Side-chain recognition between a nanobody and a DUF35 protein

The target was a DUF35 domain-containing protein from the Terrabacteria group, possibly a single domain of a longer chain.

Target sequence: MPLEPTLRVEDLRAWRGTMPVVSRYTVGPAGERFLRALKDEARLLGTRCGRCGVTYLPGRLFCERCFDELTEWIEVGPAGTVEAVTTLHLGPDGSRLKQPVLLALIRLDGADTVLVHRLGGIGAGDAQIGLRVKPVYAKAEQRTGSILDIVHFTPA

Its site combined a strand surface bearing L103, V116, H117 and R118, a loop from P92 to Q99, and a stretch from T144 to L148 that ran into a helix. The segment from Y25 to E32 lay at one edge. The binder was a nanobody, numbered here sequentially rather than by an antibody scheme.

Starting nanobody: QVQLVESGGGLVQAGGSLRLSCAASRSMLDFLHIGWYRQAPGKQRELVADIFLFVMISYADSVKGRFTIARDNAKNTAYLQMNSLKPEDTAVYYCNAADWEDAEDRLWGQGTQVTVSS

This is the structural model for those sequences.
């Protein structure tokens, strides 16, 4: 669990302007290692705190509970479970989106934190808490080292 | 045909600033992901900063606190404000965008050279 506020389900409905959403899964050397593994290998790597039993995804260099340095990188997922979902019809500036966005908080198997991403291959009426999902990866030659190297999550 | 055009690069002394622009030929709201990448000679292209799902901003560790990414939807333009530039920031900077409907078909600009002298 992060030490600073993270995106929550309620926050997903209030997208406006430059809200300072801190992307903990992409910050610092741990975030760069996560993105490199995603880009190069289509692998999802987190860090595990042996003392607290917490696994962070993307990996963290320090446990947010006990502050021990985390050196154990483990593969998590790739499947996961939707813990929250909402449908966005408007962009941050109030403009209507061409297509609604299914935005989800996804807990990957083996992780104790959630990843924010979109769902694809499913309609809004079928996107519910508890839905099992898997990542759809961009083709290797199209990966750029960003979170969008996962194109979306789709029903498993 | 959708195009991205970068501008604002140039030669600057260390400690200086530059503002890069990425003008799109269509609405910025069509893009779920907008990123700035850079490639120094002999190195792989690397992510510098991005905006995902309109509001989730991240930065490479080497530029955090010095660079700021922003988007101006009314002008269909994304920006990279680069402050406290260092010689190691020297690279060709590229804008990249991904559409909602085809996020795998990434759009790249042609790049703009940034050179930071000692």
């Amino acid at each position: 669990m992060p030490l600073e506020p993270t995106l929550r389900v309620e926050d997903l409905r209030a997208w406006r302007g430059t809200m300072p959403v801190v992307s903990r899964y992409t910050v610092g050397p741990a975030g760069e290692r996560f993105l490199r593994a995603l880009k190069d290998e289509a692998r999802l790597l987190g860090t595990r705190c042996g003392r607290c039993g917490v696994t962070y995804l993307p990996g963290r260099l320090f446990c947010e509970r006990c502050f021990d340095e985390l050196t154990e990188w483990i593969e998590v997922g790739p499947a996961g479970t939707v813990e929250a979902v909402t449908t966005l019809h408007l962009g941050p500036d109030g403009s209507r989106l061409k297509q609604p966005v299914l935005l989800a908080l996804i807990r990957l198997d083996g992780a104790d934190t959630v990843l924010v991403h979109r769902l694809g291959g499913i309609g809004a009426g079928d996107a519910q808490i508890g839905l099992r999902v898997k990542p759809v990866y961009a083709k290797a030659e199209q990966r750029t080292g960003s979170i969008l190297d996962i194109v979306h999550f789709t029903p498993a | 045909q959708v195009q991205l055009v970068e501008s604002g690069g140039g030669l600057v002394q260390a400690g200086g600033s530059l503002r890069l622009s990425c003008a799109a030929s269509r609405s910025m709201l069509d893009f779920l992901h907008i990123g700035w990448y850079r490639q120094a000679p002999g190195k792989q292209r690397e992510l510098v900063a991005d905006i995902f799902l309109f509001v989730m901003i991240s930065y490479a560790d080497s530029v955090k606190g010095r660079f700021t990414i922003a988007r101006d939807n009314a002008k269909n333009t994304a920006y990279l404000q680069m402050n406290s530039l260092k010689p190691e920031d020297t690279a060709v900077y590229y804008c990249n965008a991904a559409d909602w409907e085809d996020a795998e078909d990434r759009l790249w600009g042609q790049g703009t050279q940034v050179t930071v002298s000692s």

Every structure and every change in binding described here came from computation, with nothing measured. Each mutant was compared with its parent, the best design up to that point.

The first mutant, L32I/H33Y, altered the binder's CDR1, where L32 lay against target R118 and H33 against target L148. The pair was predicted to stabilize the complex. I32 kept the R118 contact, while Y33 reached S146 as well as L148. The longer aromatic side chain probably covered this stretch more fully, although the two substitutions were not separated. This mutant became the parent.

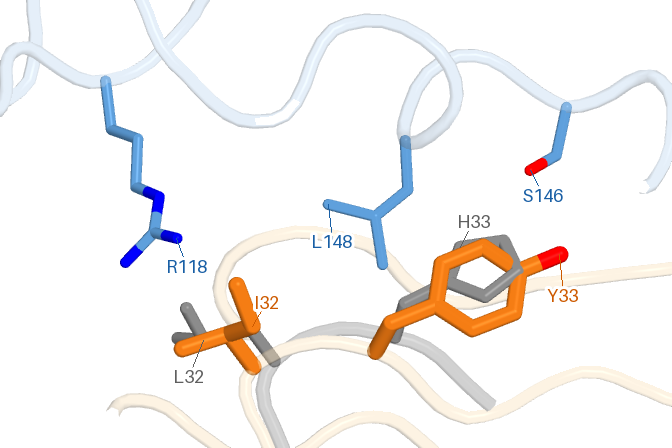
H33Y and L32I beside target R118, S146 and L148, with old side chains gray, new ones orange and target residues blue. Each close-up shows one of several predicted models, with close polar atoms joined by dashes; the text counts only contacts that most of the models share.

L53M/F54W changed CDR2, where L53 touched target H117 and R118, and F54 touched target P92 and L97. In the prediction it roughly matched the parent, which was retained. M53 added L103 and V116, and W54 added target V101, but the binder's W100 lost that same valine. The larger side chains may have redistributed the packing more than they improved it.

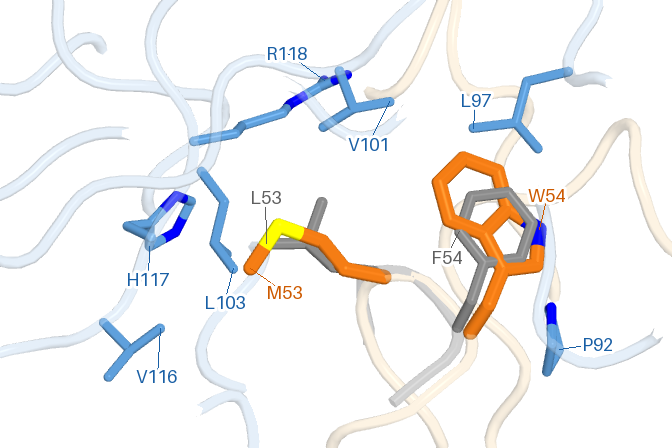
L53M and F54W with target P92, L97, V101, L103, V116, H117 and R118.

Y33H/F52G replaced the tyrosine on target S146 and L148, and the CDR2 phenylalanine on target H117, I147 and L148. Interaction was predicted to be strongly disfavoured, and no reliable bound arrangement emerged. Glycine has no side chain, so a likely cause was an emptied hydrophobic contact, compounded by the smaller ring at 33.

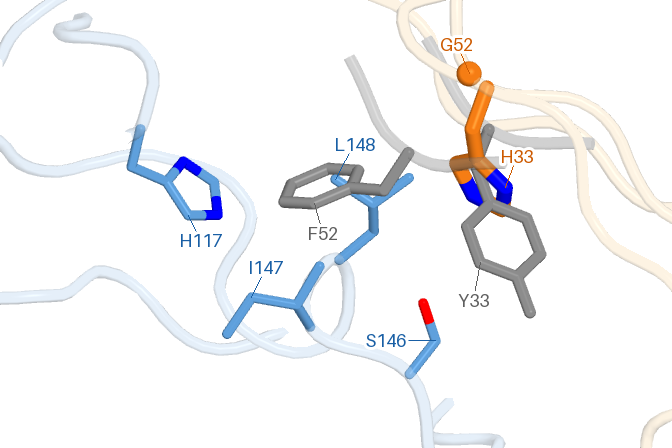
F52G and Y33H with target H117, S146, I147 and L148.

Y33R/F54I exchanged the rings that met target S146 and L148 on one side and P92 and L97 on the other. It was computed to destabilize the complex severely. The model could not place the binder with confidence, leaving the cause uncertain, but a flexible, charged arginine was plausibly a poor cover for a leucine.

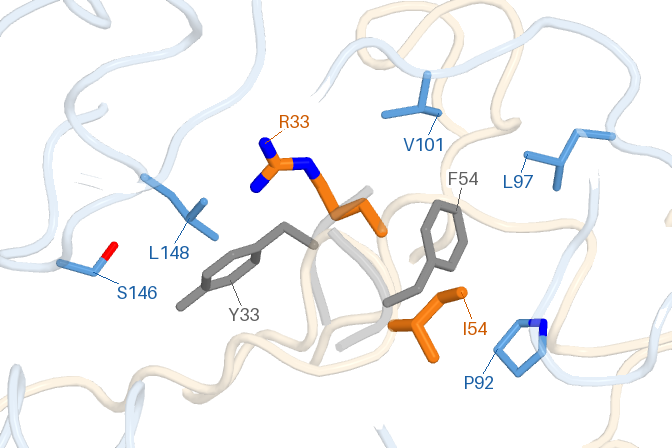
F54I and Y33R with target P92, L97, V101, S146 and L148.

D30S/F54L removed a CDR1 salt bridge to target K98 and the ring on target P92 and L97. It was predicted to outperform the parent. The binder shifted: S30 only grazed D93, L54 stayed on P92, and binder S27 and L29 settled against the loop at P92 and D93. Binder R26 also drew away from the like charge of K98. Better seating of CDR1 may have outweighed the lost salt bridge, and both substitutions passed into the new parent.

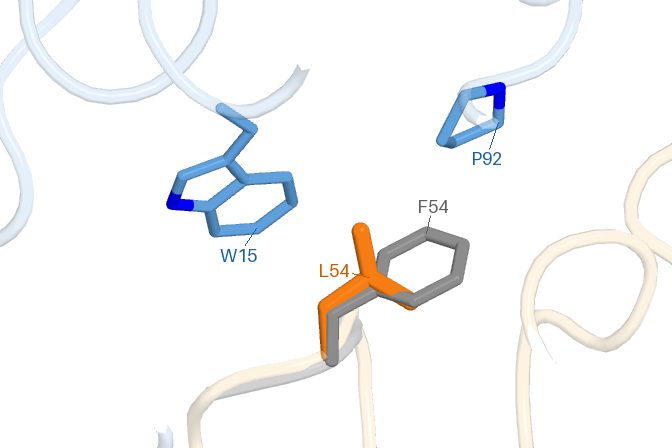
F54L with target W15 and P92, the old binder superimposed on the new pose.

F52L/S58W changed two CDR2 residues, F52 on target H117, I147 and L148, and S58 on target V27. Modelled interaction was heavily disfavoured. L52 no longer reached H117, whereas W58 lay against P29, E32 and L35 and hydrogen-bonded to the backbone of A30. New contacts at the edge apparently could not replace central packing, or the bulky indole carried a cost of its own.

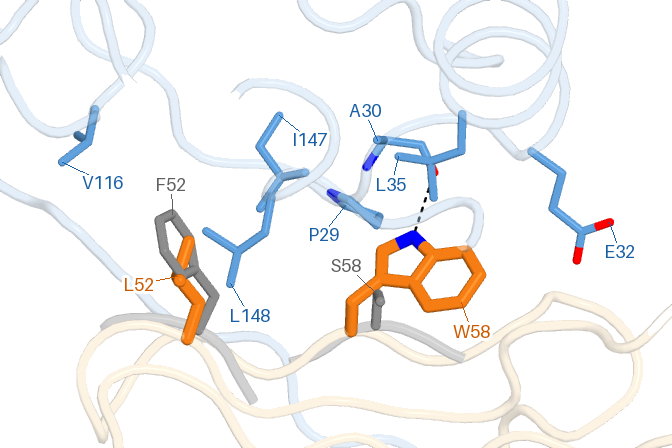
S58W and F52L with target P29, A30, E32, L35, V116, I147 and L148.

In S27E/Y33H/I57F, the outgoing S27 touched target D93, Y33 covered S146 and L148, and I57 in CDR2 brushed T26 and V27. The set was expected to destabilize the complex greatly. The binder moved, E27 found no lasting partner, H33 held only L148, and F57 scarcely met V22. Repulsion between E27 and D93 and the loss of the S146 contact were both possible contributors.

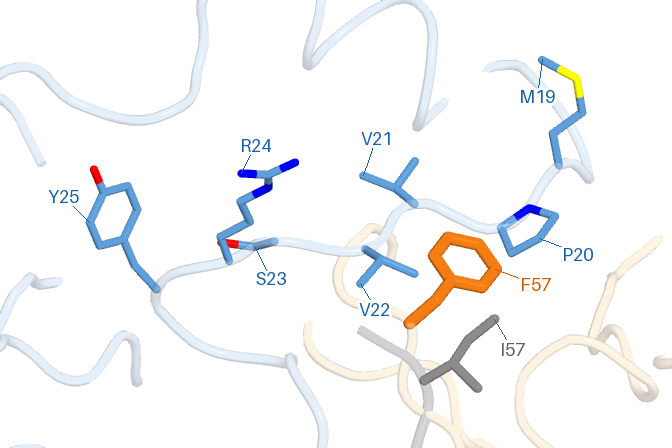
I57F with the target segment from M19 to Y25.

S27G/F52Y took away the serine on target D93 and added a hydroxyl to the ring on target H117, I147 and L148. Its predicted binding fell short of the parent's. G27 made no stable contact. Y52 kept I147 and L148 and hydrogen-bonded to H117, while binder W100 lost target L103. The new bond may not have repaid the cost of burying a polar group, though the glycine could also have mattered.

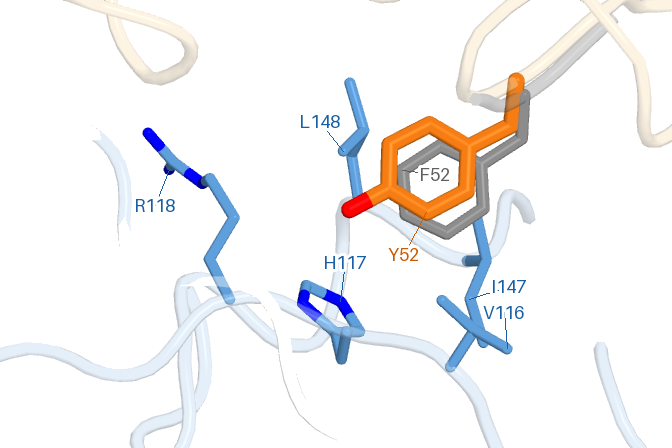
F52Y with target V116, H117, R118, I147 and L148.

F52Y/A98F paired the same tyrosine with a change in CDR3, where A98 had only light contact with target L148. Interaction was computed to be sharply disfavoured, and the model gave no dependable placement. Since the previous F52Y mutant had still docked, the added phenylalanine may have crowded the region around L148.

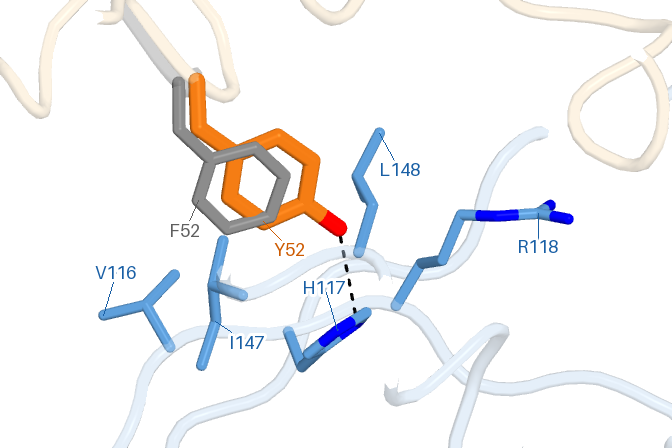
F52Y shown against target V116, H117, R118, I147 and L148.

Y33F/D50I/L54Y altered Y33 on target S146 and L148, D50 in CDR2 at the fringe of S146, and L54 on target P92. A large destabilization was predicted. With no trustworthy complex, contacts could not explain it. One possibility was that removing both a hydroxyl and a carboxylate left the polar S146 in unsuitable surroundings.

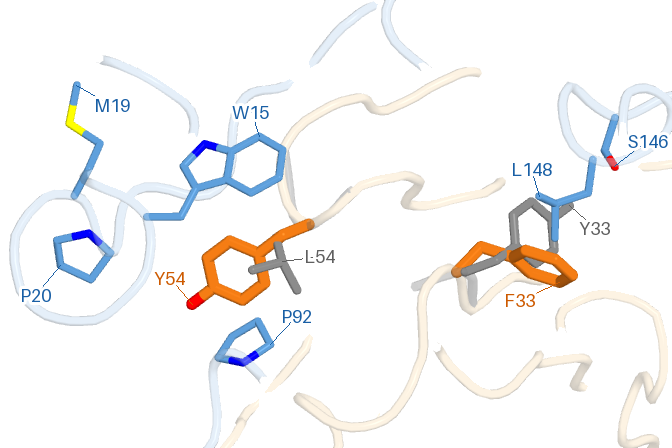
L54Y and Y33F, overlaid on the earlier design's pose, with target W15, M19, P20, P92, S146 and L148.

Y33M/Y59W replaced the tyrosine on target S146 and L148 and a CDR2 tyrosine that skimmed target T26 and V27. The mutant underperformed the parent in the calculation. M33 retained L148 alone, and W59 made only marginal contact with A30 and E32. Methionine seemed to supply the hydrophobicity of tyrosine without its breadth.

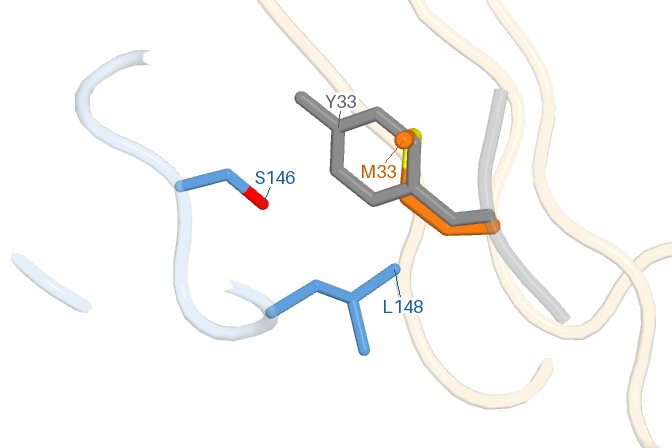
Y33M with target S146 and L148.

F52L/L54S shrank both the residue on target H117, I147 and L148 and the one on target P92. Interaction was expected to be strongly disfavoured, and the binder's position was left unresolved. Losing nonpolar surface at two points in CDR2 was the likely reason, in keeping with the earlier F52L mutant.

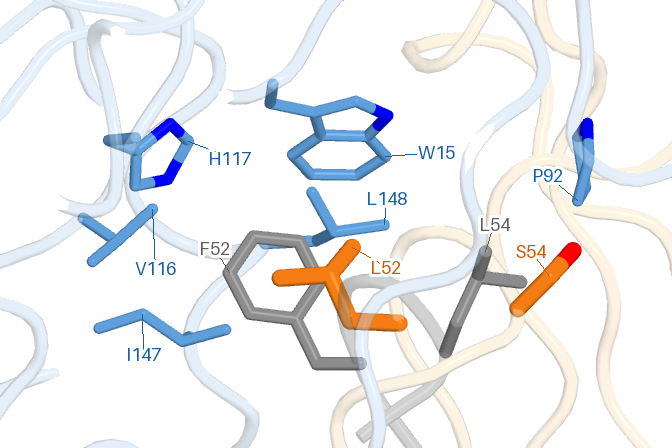
F52L and L54S with target W15, P92, V116, H117, I147 and L148.

S27L/L29E/R106I involved S27 on target D93, L29 on P92 and D93, and R106 in CDR3, which hydrogen-bonded to target T144 and lay along L148. It was predicted to destabilize the complex markedly. L27 hardly reached D93, E29 lost P92 and sat against the like-charged D93, and I106 made no persistent contact. Either the acidic pairing or the loss of the arginine could have accounted for much of the effect.

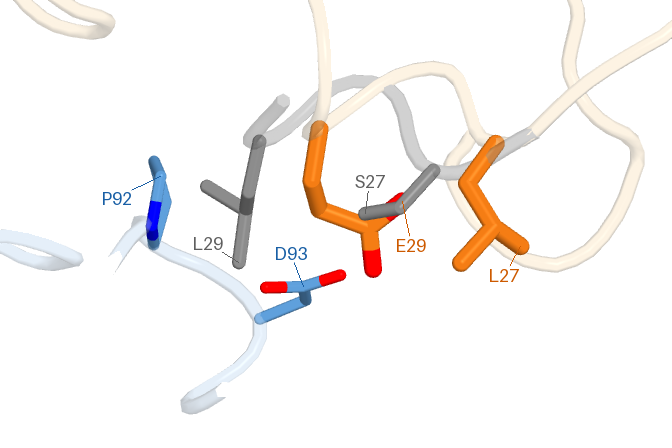
L29E and S27L with target P92 and D93.

Y33T/I57L changed the tyrosine on target S146 and L148 and the isoleucine at the margin of T26 and V27. Its computed standing was far below the parent's. The binder shifted, T33 touched only L148, and L57 just reached P29. Threonine was probably too short to span the surface that tyrosine had covered.

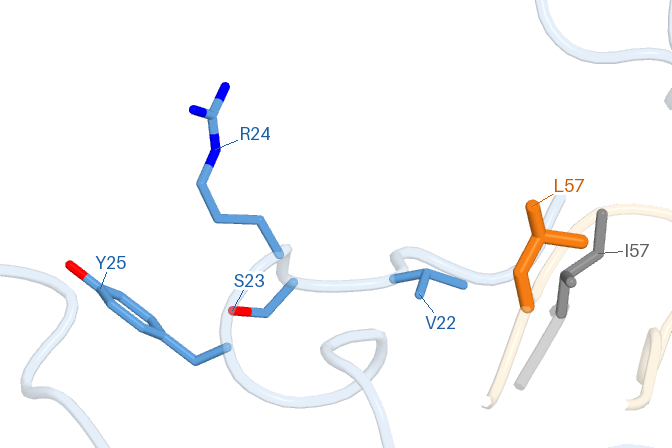
I57L with target V22, S23, R24 and Y25.

L29V/I57L/S58N changed L29 on target P92 and D93, I57 near T26 and V27, and S58 on V27. Predicted interaction was essentially unaffected, so the parent stood. V29 kept both partners, L57 brushed Y25, and N58 rested on Y25. Binder S27 lost D93 without evident net cost. These positions seemed to tolerate modest changes, which pointed to Y33T as the main liability in the preceding mutant.

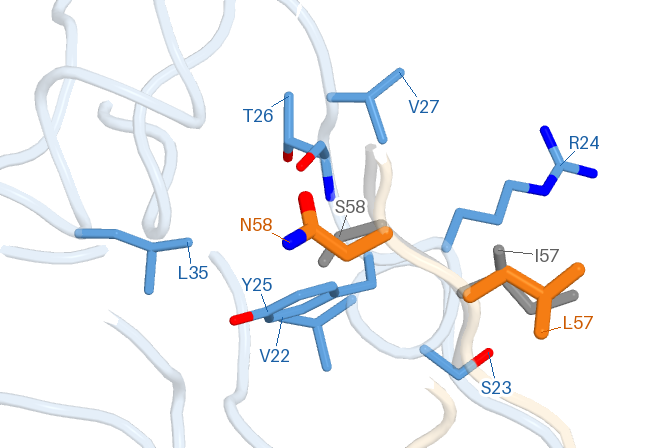
I57L and S58N with the target segment from V22 to V27, and target L35.

Y33N/S58N again replaced the tyrosine on target S146 and L148, along with the serine on V27. The pair was modelled as destabilizing. N58 kept V27, but N33 held only L148, and binder R106 lost its contact with that leucine. As S58N had just been tolerated in other company, the small polar residue at 33 was the likelier cause.

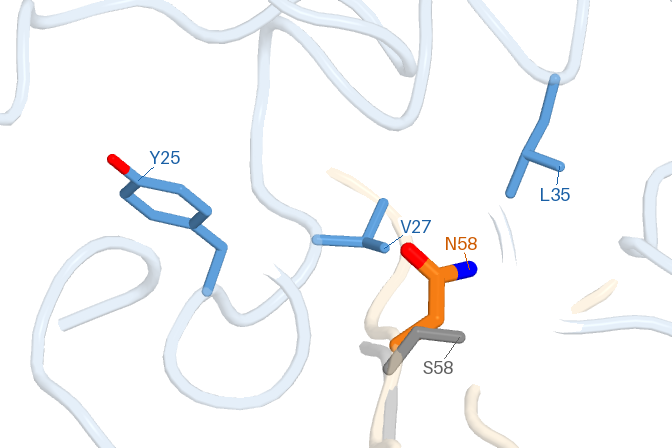
S58N with target Y25, V27 and L35.

S58T/E101V/A103P combined a change at the serine on target V27 with two in CDR3. There E101 lay on target L97 and K98 and hydrogen-bonded to the backbone of K98 and Q99, while A103 grazed R118 and L148. The mutant was predicted to outperform the parent. T58 lightly touched L35. The binder's V101 packed against L97 and Q99 and made a backbone hydrogen bond to R118, and P103 rested on R118 and L148. Closer nonpolar packing and a loop stiffened by proline were plausible reasons, though no substitution was tested alone. All three were kept.

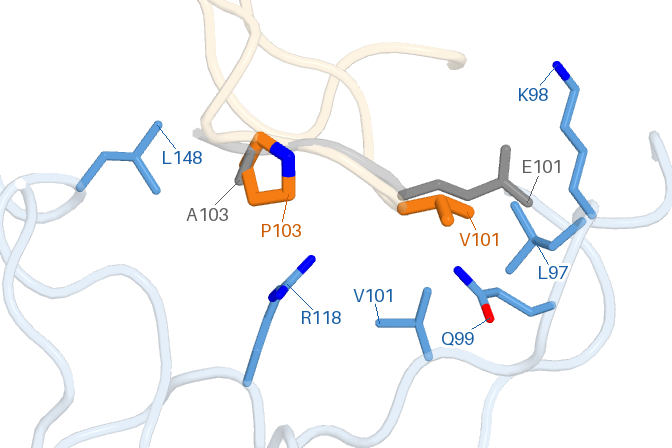
E101V and A103P with target L97, K98, Q99, V101, R118 and L148.

This mutant was the best design overall. It carried D30S/L32I/H33Y/F54L/S58T/E101V/A103P, had a confidently modelled interface, and was predicted to bind far better than the starting nanobody.

Final nanobody: QVQLVESGGGLVQAGGSLRLSCAASRSMLSFIYIGWYRQAPGKQRELVADIFLLVMITYADSVKGRFTIARDNAKNTAYLQMNSLKPEDTAVYYCNAADWVDPEDRLWGQGTQVTVSS

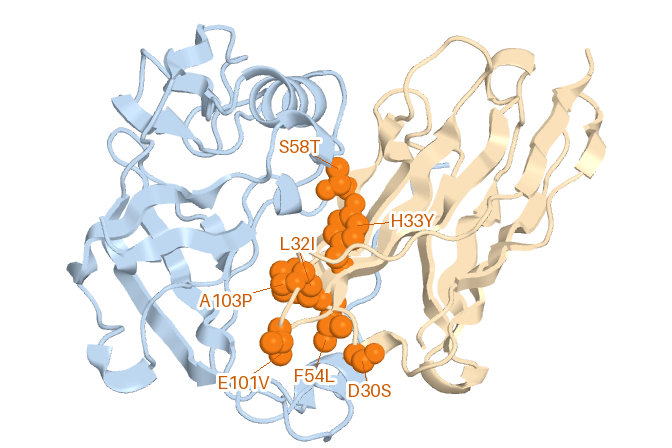
The whole final complex, with the target pale blue, the binder pale orange and side chains that differ from the start as orange spheres.

The predictions favoured a binder that enclosed target L148, with Y33 extending to S146, F52 bridging to H117 and I147, and P103 and R106 alongside. Every mutant that replaced Y33 or F52 fared worse, even with a similar aromatic residue, although each also carried other changes. Binder R106, Y37 and W108 met target T144, the first two through hydrogen bonds. Elsewhere the preferred designs offered nonpolar side chains: leucine or valine at 29 and leucine at 54 against target P92, L53 against target L103 and V116, and I32 against target R118. In CDR3, W100 and a valine at 101 combined packing with backbone hydrogen bonds to that arginine.

The salt bridge to target K98 appeared dispensable, and extra bulk at binder positions 57 to 59 never accompanied a gain when it came as an aromatic ring. The predictions argued against acidic residues facing target D93, crowding at binder position 98, and giving up the aromatic cover around target L148 for more contacts at the rim.